Side-chain replacements in a minibinder for an NlpC/P60 protein

The target is an NlpC/P60 domain-containing protein, and the binder is a 69-residue chain with a short N-terminal strand and three helices.

Target sequence: MNYNHLLGREFIWGKYDCYGLLRDFYLDVFQIELPNYARPEDFYQKGLDLFKDLYRDGGFKEINVHPSEIQIGDMVVSAVSSSFGNHCGVFVENGRVLHHLYGGRSKVDPFRGLLRNNCTGIYRYQDLPHEAINRVETQDLRDYLSPSKQKLLDELRAANPGTQG

Starting binder: MRLTPEDRELMRQADSGPRKGFTPEEQREWNEGAYEVFAELAETFRERGNEFWADINESIVRRLEELLR

Here is the predicted structure of the unmutated complex.
Amino acid sequence: MNYNHLLGREFIWGKYDCYGLLRDFYLDVFQIELPNYARPEDFYQKGLDLFKDLYRDGGFKEINVHPSEIQIGDMVVSAVSSSFGNHCGVFVENGRVLHHLYGGRSKVDPFRGLLRNNCTGIYRYQDLPHEAINRVETQDLRDYLSPSKQKLLDELRAANPGTQG
Amino acid sequence: MRLTPEDRELMRQADSGPRKGFTPEEQREWNEGAYEVFAELAETFRERGNEFWADINESIVRRLEELLR
């Protein structure tokens, strides 16, 4: 998956901003053109809720899943110096988020700290192509464990609640 | 990173409160095993530089420590 060309962009409201980065990622990686909403300067600080329109009209739906179920392409929305979600990014491989903060250059950061602690919602595009999803390599937790812990993992998976004494 | 369905369910179970149908003793034994597994996972993800997945597993470890106290 190649998005290296989207890194290092200068911030320009309405063009190279957090949503603009998300749009370009979806176009370049998934060949999906997301709507291009008009964005006045400081749009999110003025209470206009672009992300409400994005997840309803743009093909995204809010997901309420365990953090381990977040996947490539999910839109991560965070409140940055705000009472509401005003910053978005896209979840990429290795637990990282491609995003573009005001005043900085576009970059990839681990989904932790500022982005995770202030996360107001995670949204999934509903019609991602099967082939785009299949590009994501599935990892087996057993491969991260010593043999003794692999055996213990297998025992945990096999434990059967309800009818056991 | 994309987990198998079995692993996603395992993490949900470890991140939840007491599982329905387990006796307190069964739940404690399961939690003890889960603690060992998730502690090693957290260490391995951290060593490989996968900060997000390391954080997830450490969060589970901290919850299990609370339950096993």

The site includes a largely hydrophobic stretch of the target, from Leu141 and Tyr144 to Leu156, met mainly by the binder's first two helices. The target's His66–Glu69 loop and a patch around Phe91 and Arg112 complete it. All structures and binding effects here are computed estimates, and none has been tested experimentally. Each candidate carries one replacement in the binder and is compared with the best design so far.

1. Arg48→Tyr, in the second helix, is predicted to strengthen binding. Both side chains pack against the target's Tyr144, but an aromatic ring may make a better partner for it than a flexible, charged chain. Elsewhere, binder Arg19 gains a hydrogen bond to the backbone of target Ala159. This candidate becomes the best design so far.

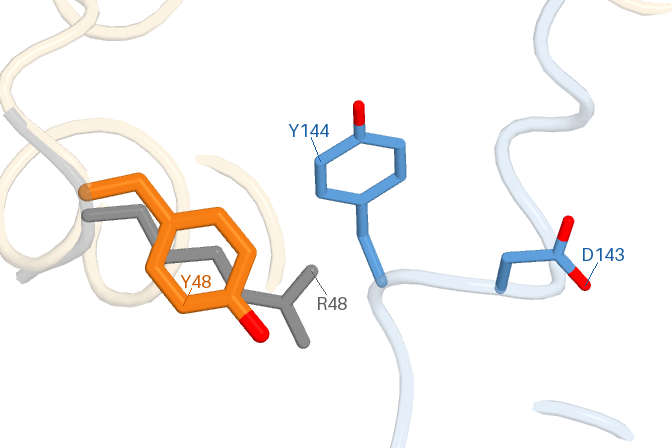
Arg48→Tyr beside target Asp143 and Tyr144, with the old side chain gray, the new one orange and target residues blue. Each close-up shows one of several predicted models, with close polar atoms joined by dashes; the text counts only contacts that most of the models share.

2. With Phe52→Asp, in the third helix, predicted binding is much weaker. Phenylalanine rests against the target's Ile70, Phe91, Gly95, Phe111 and Arg116, whereas aspartate finds no lasting contact. A short carboxylate probably cannot cover this largely nonpolar patch and is costly to remove from water. Phe52 stays.

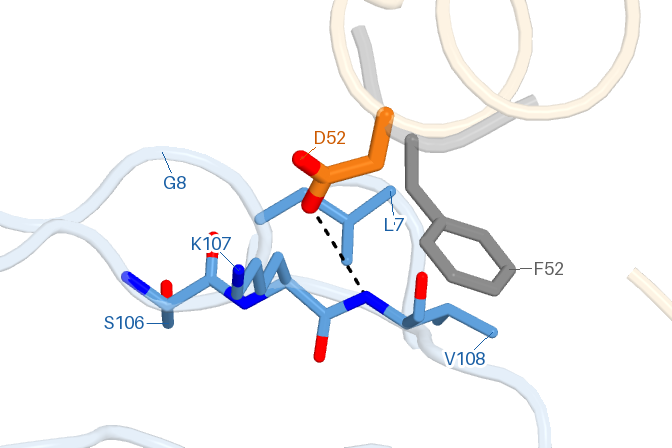
Phe52→Asp, with the old binder superimposed on the new pose and target Leu7, Gly8, Ser106, Lys107 and Val108 drawn.

3. Glu26→Arg, in the second helix, leaves predicted binding about the same. Glutamate only grazes the target's Gln164, and arginine only grazes its Ala159. The position seems too peripheral for a charge reversal to matter, and the replacement is not adopted.

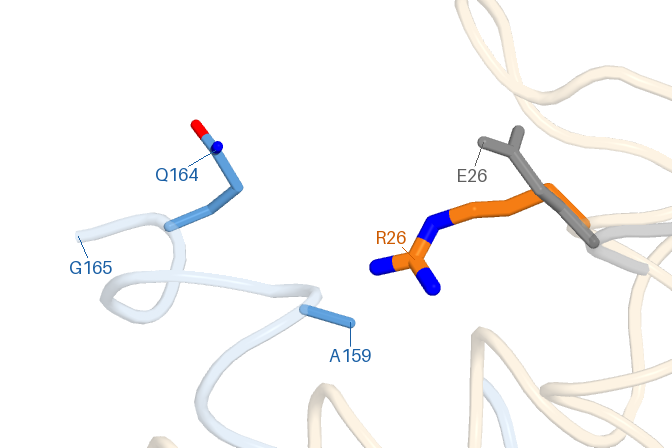
Glu26→Arg near target Ala159, Gln164 and Gly165.

4. The modelled interface deteriorates with Asn50→Asp, in the loop before the third helix. Asparagine packs against the target's Asn94, while aspartate scarcely reaches it. The two are nearly the same shape, so the added charge is the likely difficulty. Binder Arg8 also loses its salt bridge to target Glu69. Asn50 is retained.

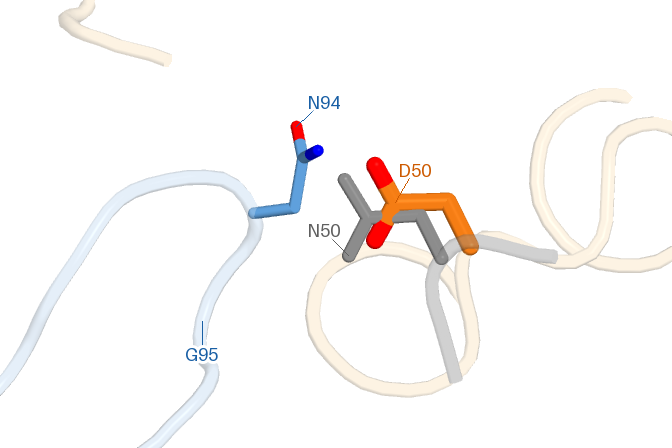
Asn50→Asp near target Asn94 and Gly95.

5. Ile56→Asp, in the third helix, is predicted to destabilize the complex. Isoleucine lies against the nonpolar ring of target Pro67; aspartate meets Ser68 instead. Binder Arg12 and Asp15 also lose their links to target Glu69 and His66, suggesting a poorer fit along that whole loop. The candidate is set aside.

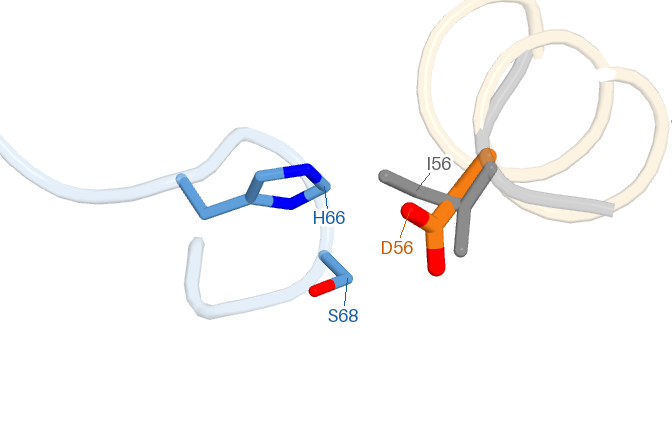
Ile56→Asp near target His66 and Ser68, with the old binder superimposed on the new pose.

6. Predicted binding is weaker with Leu10→Gln, in the first helix. Leucine packs on the target's Leu153, and glutamine extends this contact to Leu156 and Arg157. Touching more residues is not necessarily an advantage: an amide among leucines may lose its hydrogen bonds to water without compensation. Leu10 stays.

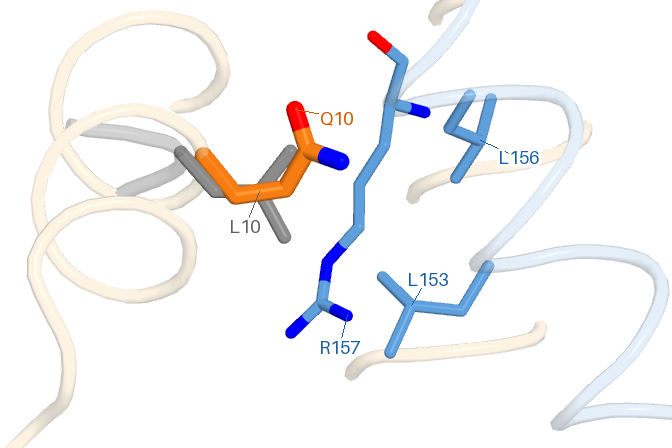
Leu10→Gln beside target Leu153, Leu156 and Arg157.

7. Glu40→His, in the second helix, is predicted to weaken binding greatly. Histidine still packs against the target's Leu145 and Lys149, but loses the hydrogen bonds that glutamate makes to the backbone and side chain of Ser146. A flexible carboxylate can accept such bonds from several directions, which a rigid imidazole apparently cannot do here. Glu40 is kept.

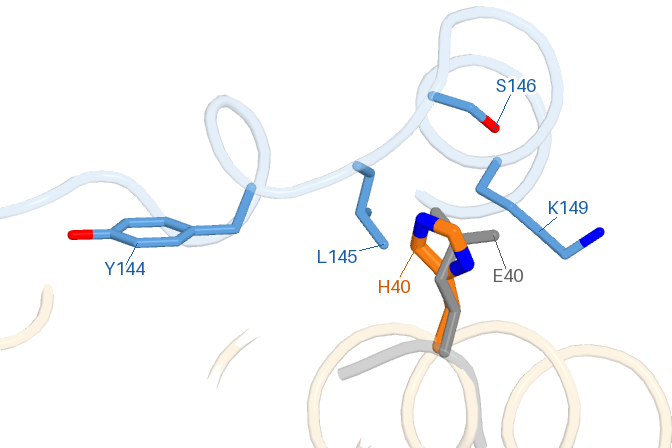
Glu40→His beside target Tyr144, Leu145, Ser146 and Lys149.

8. Phe45→Ala, also in the second helix, is predicted to destabilize the complex. The phenyl ring touches the target's Leu141 and Tyr144, while a methyl group holds neither. Binder Met11 loses contact with Leu141 too, so the ring may support a larger hydrophobic cluster. The replacement is dropped.

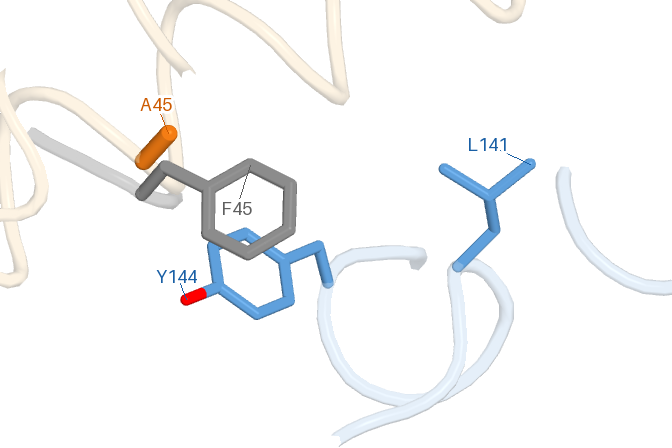
Phe45→Ala near target Leu141 and Tyr144.

9. With Ile56→Tyr, the modelled interface deteriorates sharply. Tyrosine keeps the contact with target Pro67 and adds packing and a hydrogen bond at His66, yet binder Arg8 and Arg12 lose their salt bridges to target Glu69. Together with the aspartate result, this suggests that the loop accommodates a compact nonpolar group better than a charged or bulky one. Ile56 remains.

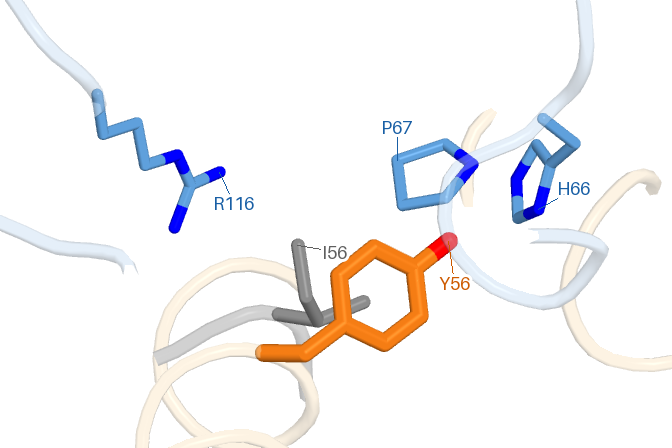
Ile56→Tyr beside target His66, Pro67 and Arg116.

10. Asp7→Arg, in the first helix, is predicted to weaken binding severely. Although close to the target's acidic Asp140, aspartate forms a salt bridge with Arg157 and a hydrogen bond to the backbone of Leu141. Arginine would be expected to repel Arg157, but this candidate cannot be placed reliably on the target, so its contacts are uncertain. Asp7 stays.

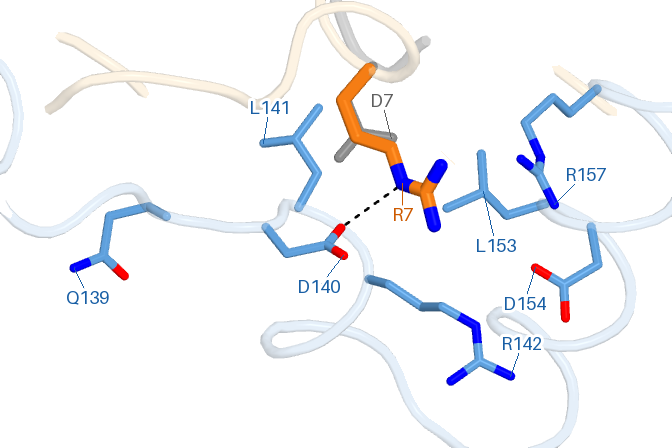
Asp7→Arg with target Gln139, Asp140, Leu141, Arg142, Leu153, Asp154 and Arg157.

11. For Val37→Met, in the second helix, predicted binding is weaker. Both residues pack among the target's Leu145, Leu152, Leu153 and Leu156, so the contacts alone do not explain the difference. Valine may already fill the space, leaving a longer, more flexible chain at a disadvantage. Val37 is retained.

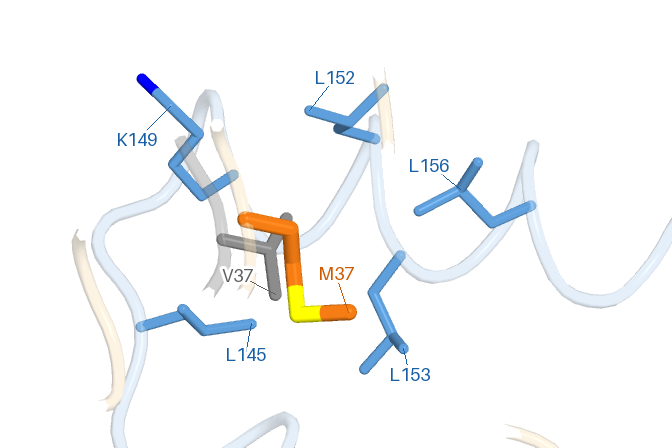
Val37→Met among target Leu145, Lys149, Leu152, Leu153 and Leu156.

12. Arg12→Glu, in the first helix, is predicted to weaken binding. The salt bridge to the target's Glu69 disappears, and glutamate simply packs against His66. Bringing a negative charge toward an acidic residue plausibly accounts for the loss. The candidate is not carried forward.

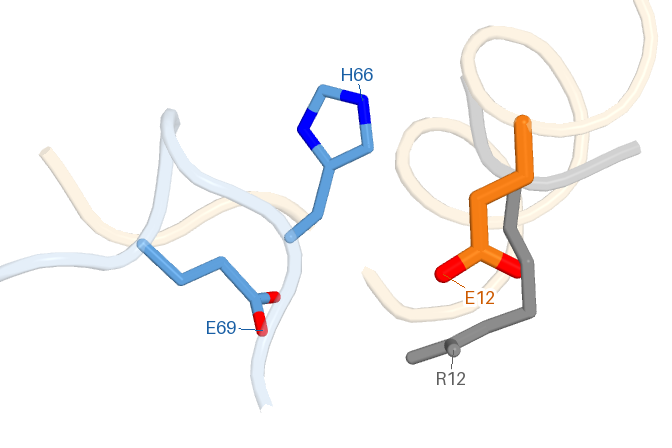
Arg12→Glu near target His66 and Glu69.

13. The modelled interface deteriorates with Phe22→Pro, in the loop after the first helix. Phenylalanine spans the target's Ala159, Asn160 and Pro161, while proline reaches only Pro161. Proline offers less surface and also restricts the backbone, and either effect could contribute. Phe22 stays.

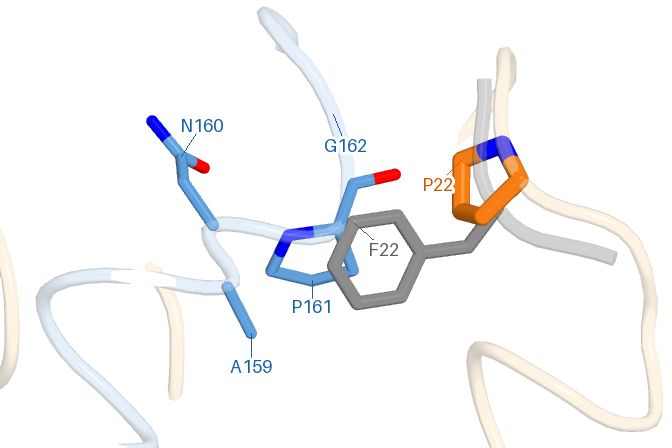
Phe22→Pro beside target Ala159, Asn160, Pro161 and Gly162.

14. Thr44→Ala, in the second helix, is predicted to strengthen binding greatly. Alanine still packs against the target's Tyr144, although threonine's hydrogen bond to that residue's backbone is gone. At the binder's N-terminus, Met1 gains hydrogen bonds to target Asn94, and Arg2 now touches target Ile72. Alanine favors helices, and its small size may let the binder settle differently; the local contacts alone do not explain the gain. This candidate, carrying Ala44 and Tyr48, becomes the best design so far.

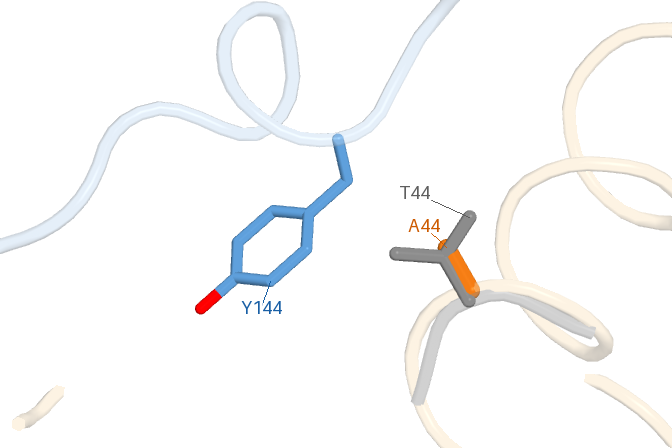
Thr44→Ala beside target Tyr144.

15. Tyr48→Arg, which restores the starting residue, is predicted to destabilize the complex. Packing on target Tyr144 persists, but binder Met1 loses its backbone-to-backbone bond with target Asn94, and Arg2 leaves target Ile72. Tyrosine is thus preferred whether binder position 44 holds threonine or alanine, and it is kept.

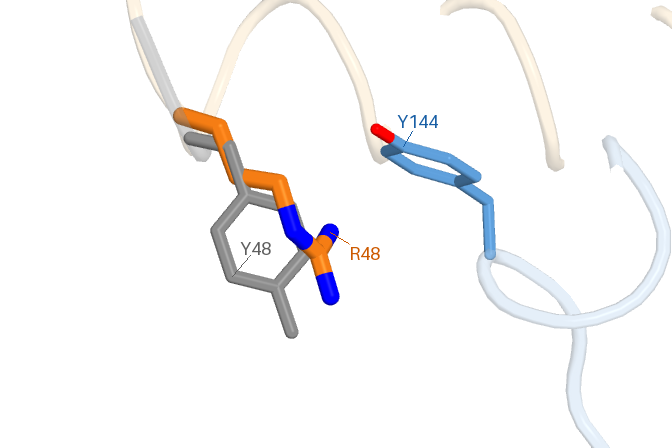
Tyr48→Arg beside target Tyr144.

16. With Arg63→Lys, in the third helix, predicted binding is essentially unchanged. Neither side chain has a persistent contact with the target, and the positive charge is conserved, so there is little for the interface to respond to. The replacement is not adopted.

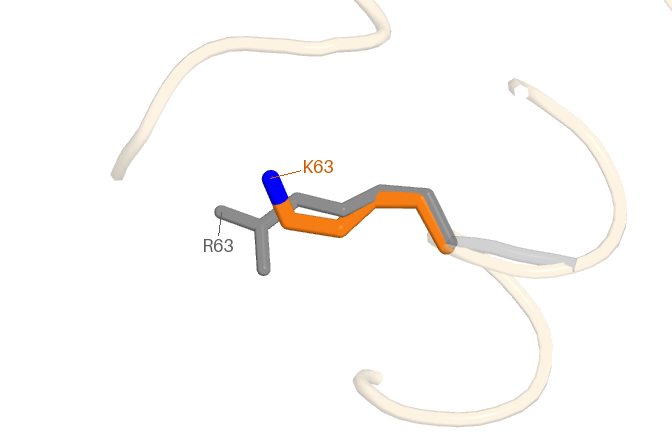
Arg63→Lys, with no target residue near enough to be drawn.

17. Met1→Leu, in the N-terminal strand, is predicted to weaken binding. Methionine packs on the target's Gln139 while its backbone hydrogen-bonds to Asn94. Leucine only brushes these residues and Tyr144, and binder Arg2 loses its backbone pairing with target Glu137. The branched side chain may seat the strand less well. Met1 stays.

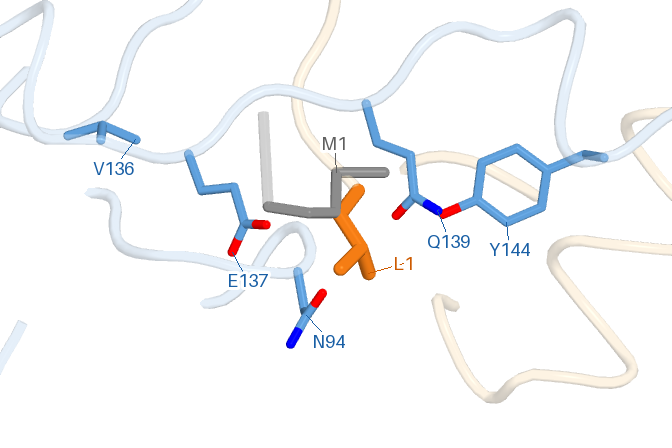
Met1→Leu near target Asn94, Val136, Glu137, Gln139 and Tyr144.

18. The modelled interface improves with Arg2→Gln, in the same strand. Glutamine preserves the backbone pairing with target Glu137 and Gln139, along with hydrogen bonds to the target's Thr138 and the backbones of Ile133 and Val136. It gives up packing on Ile133, while binder Met1 gains packing on target Asn94 and Tyr144. A shorter, neutral side chain may supply these bonds without the cost of partly burying a charge. Gln2 joins Ala44 and Tyr48 in the best design so far.

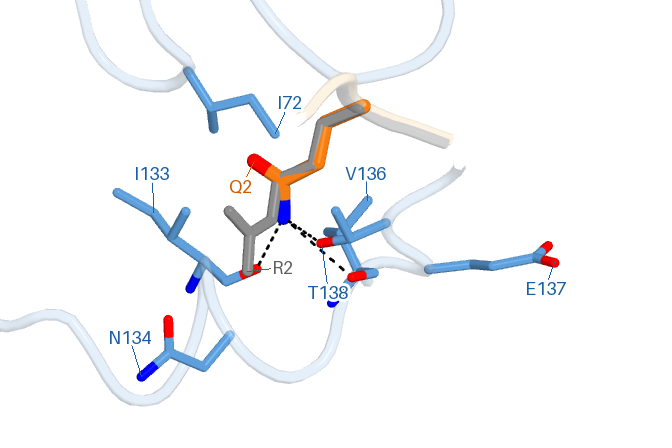
Arg2→Gln among target Ile72, Ile133, Asn134, Val136, Glu137 and Thr138.

19. Leu3→Gln, the next position along, is predicted to destabilize the complex. Glutamine still touches the target's Leu141, but is probably a poorer match than leucine for that hydrocarbon surface. Binder Met1 also loses its hold on target Asn94, suggesting that the strand shifts. Leu3 is retained.

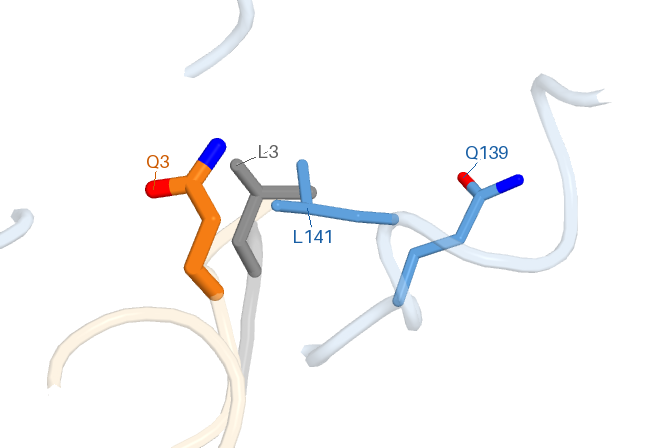
Leu3→Gln near target Gln139 and Leu141.

The best design overall is candidate 18, which combines Arg2→Gln, Thr44→Ala and Arg48→Tyr. Its interface is modelled with confidence, and its predicted binding is much stronger than that of the starting binder.

Final binder: MQLTPEDRELMRQADSGPRKGFTPEEQREWNEGAYEVFAELAEAFREYGNEFWADINESIVRRLEELLR

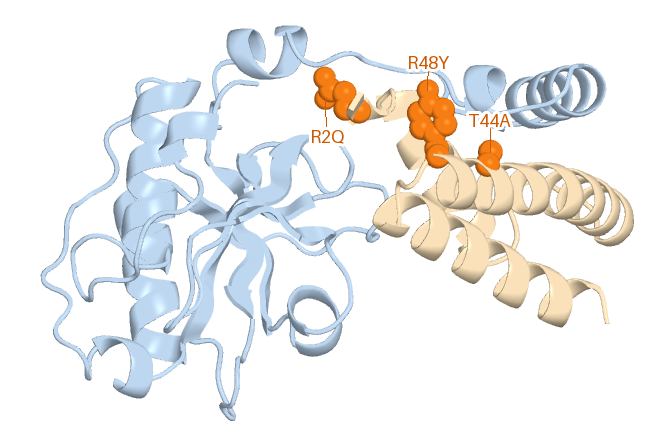
The final complex, with the target pale blue, the binder pale orange and side chains that differ from the start shown as orange spheres.

Against this target, the predictions favor a hydrophobic center. Binder Leu3 and Phe45 cover the target's Leu141, compact Val37 fits among its helical leucines, and small Ala44 and aromatic Tyr48 meet its Tyr144. Binder position 10 also does better with leucine than with an amide. Farther out, the models prefer aromatic rings at binder positions 22 and 52, and isoleucine at 56 against target Pro67.

The favored polar groups have specific partners. Binder Asp7 pairs with target Arg157 and the Leu141 backbone, and binder Glu40 bonds to target Ser146. The binder's Met1 and Gln2 hold its strand against target Asn94 and Ile133–Gln139. Arginine is preferred to glutamate at binder position 12, near target Glu69, while the replacements tried at 26 and 63 make little difference.

The predictions argue against placing polar or charged groups on the nonpolar patches, reversing the charge at binder positions 7 or 12, adding an acid at 50, and enlarging the side chains at 37 or 56. They also caution against judging a replacement by its hydrogen bonds alone, since Tyr56 adds one and weakens predicted binding, whereas Ala44 gives one up and strengthens it.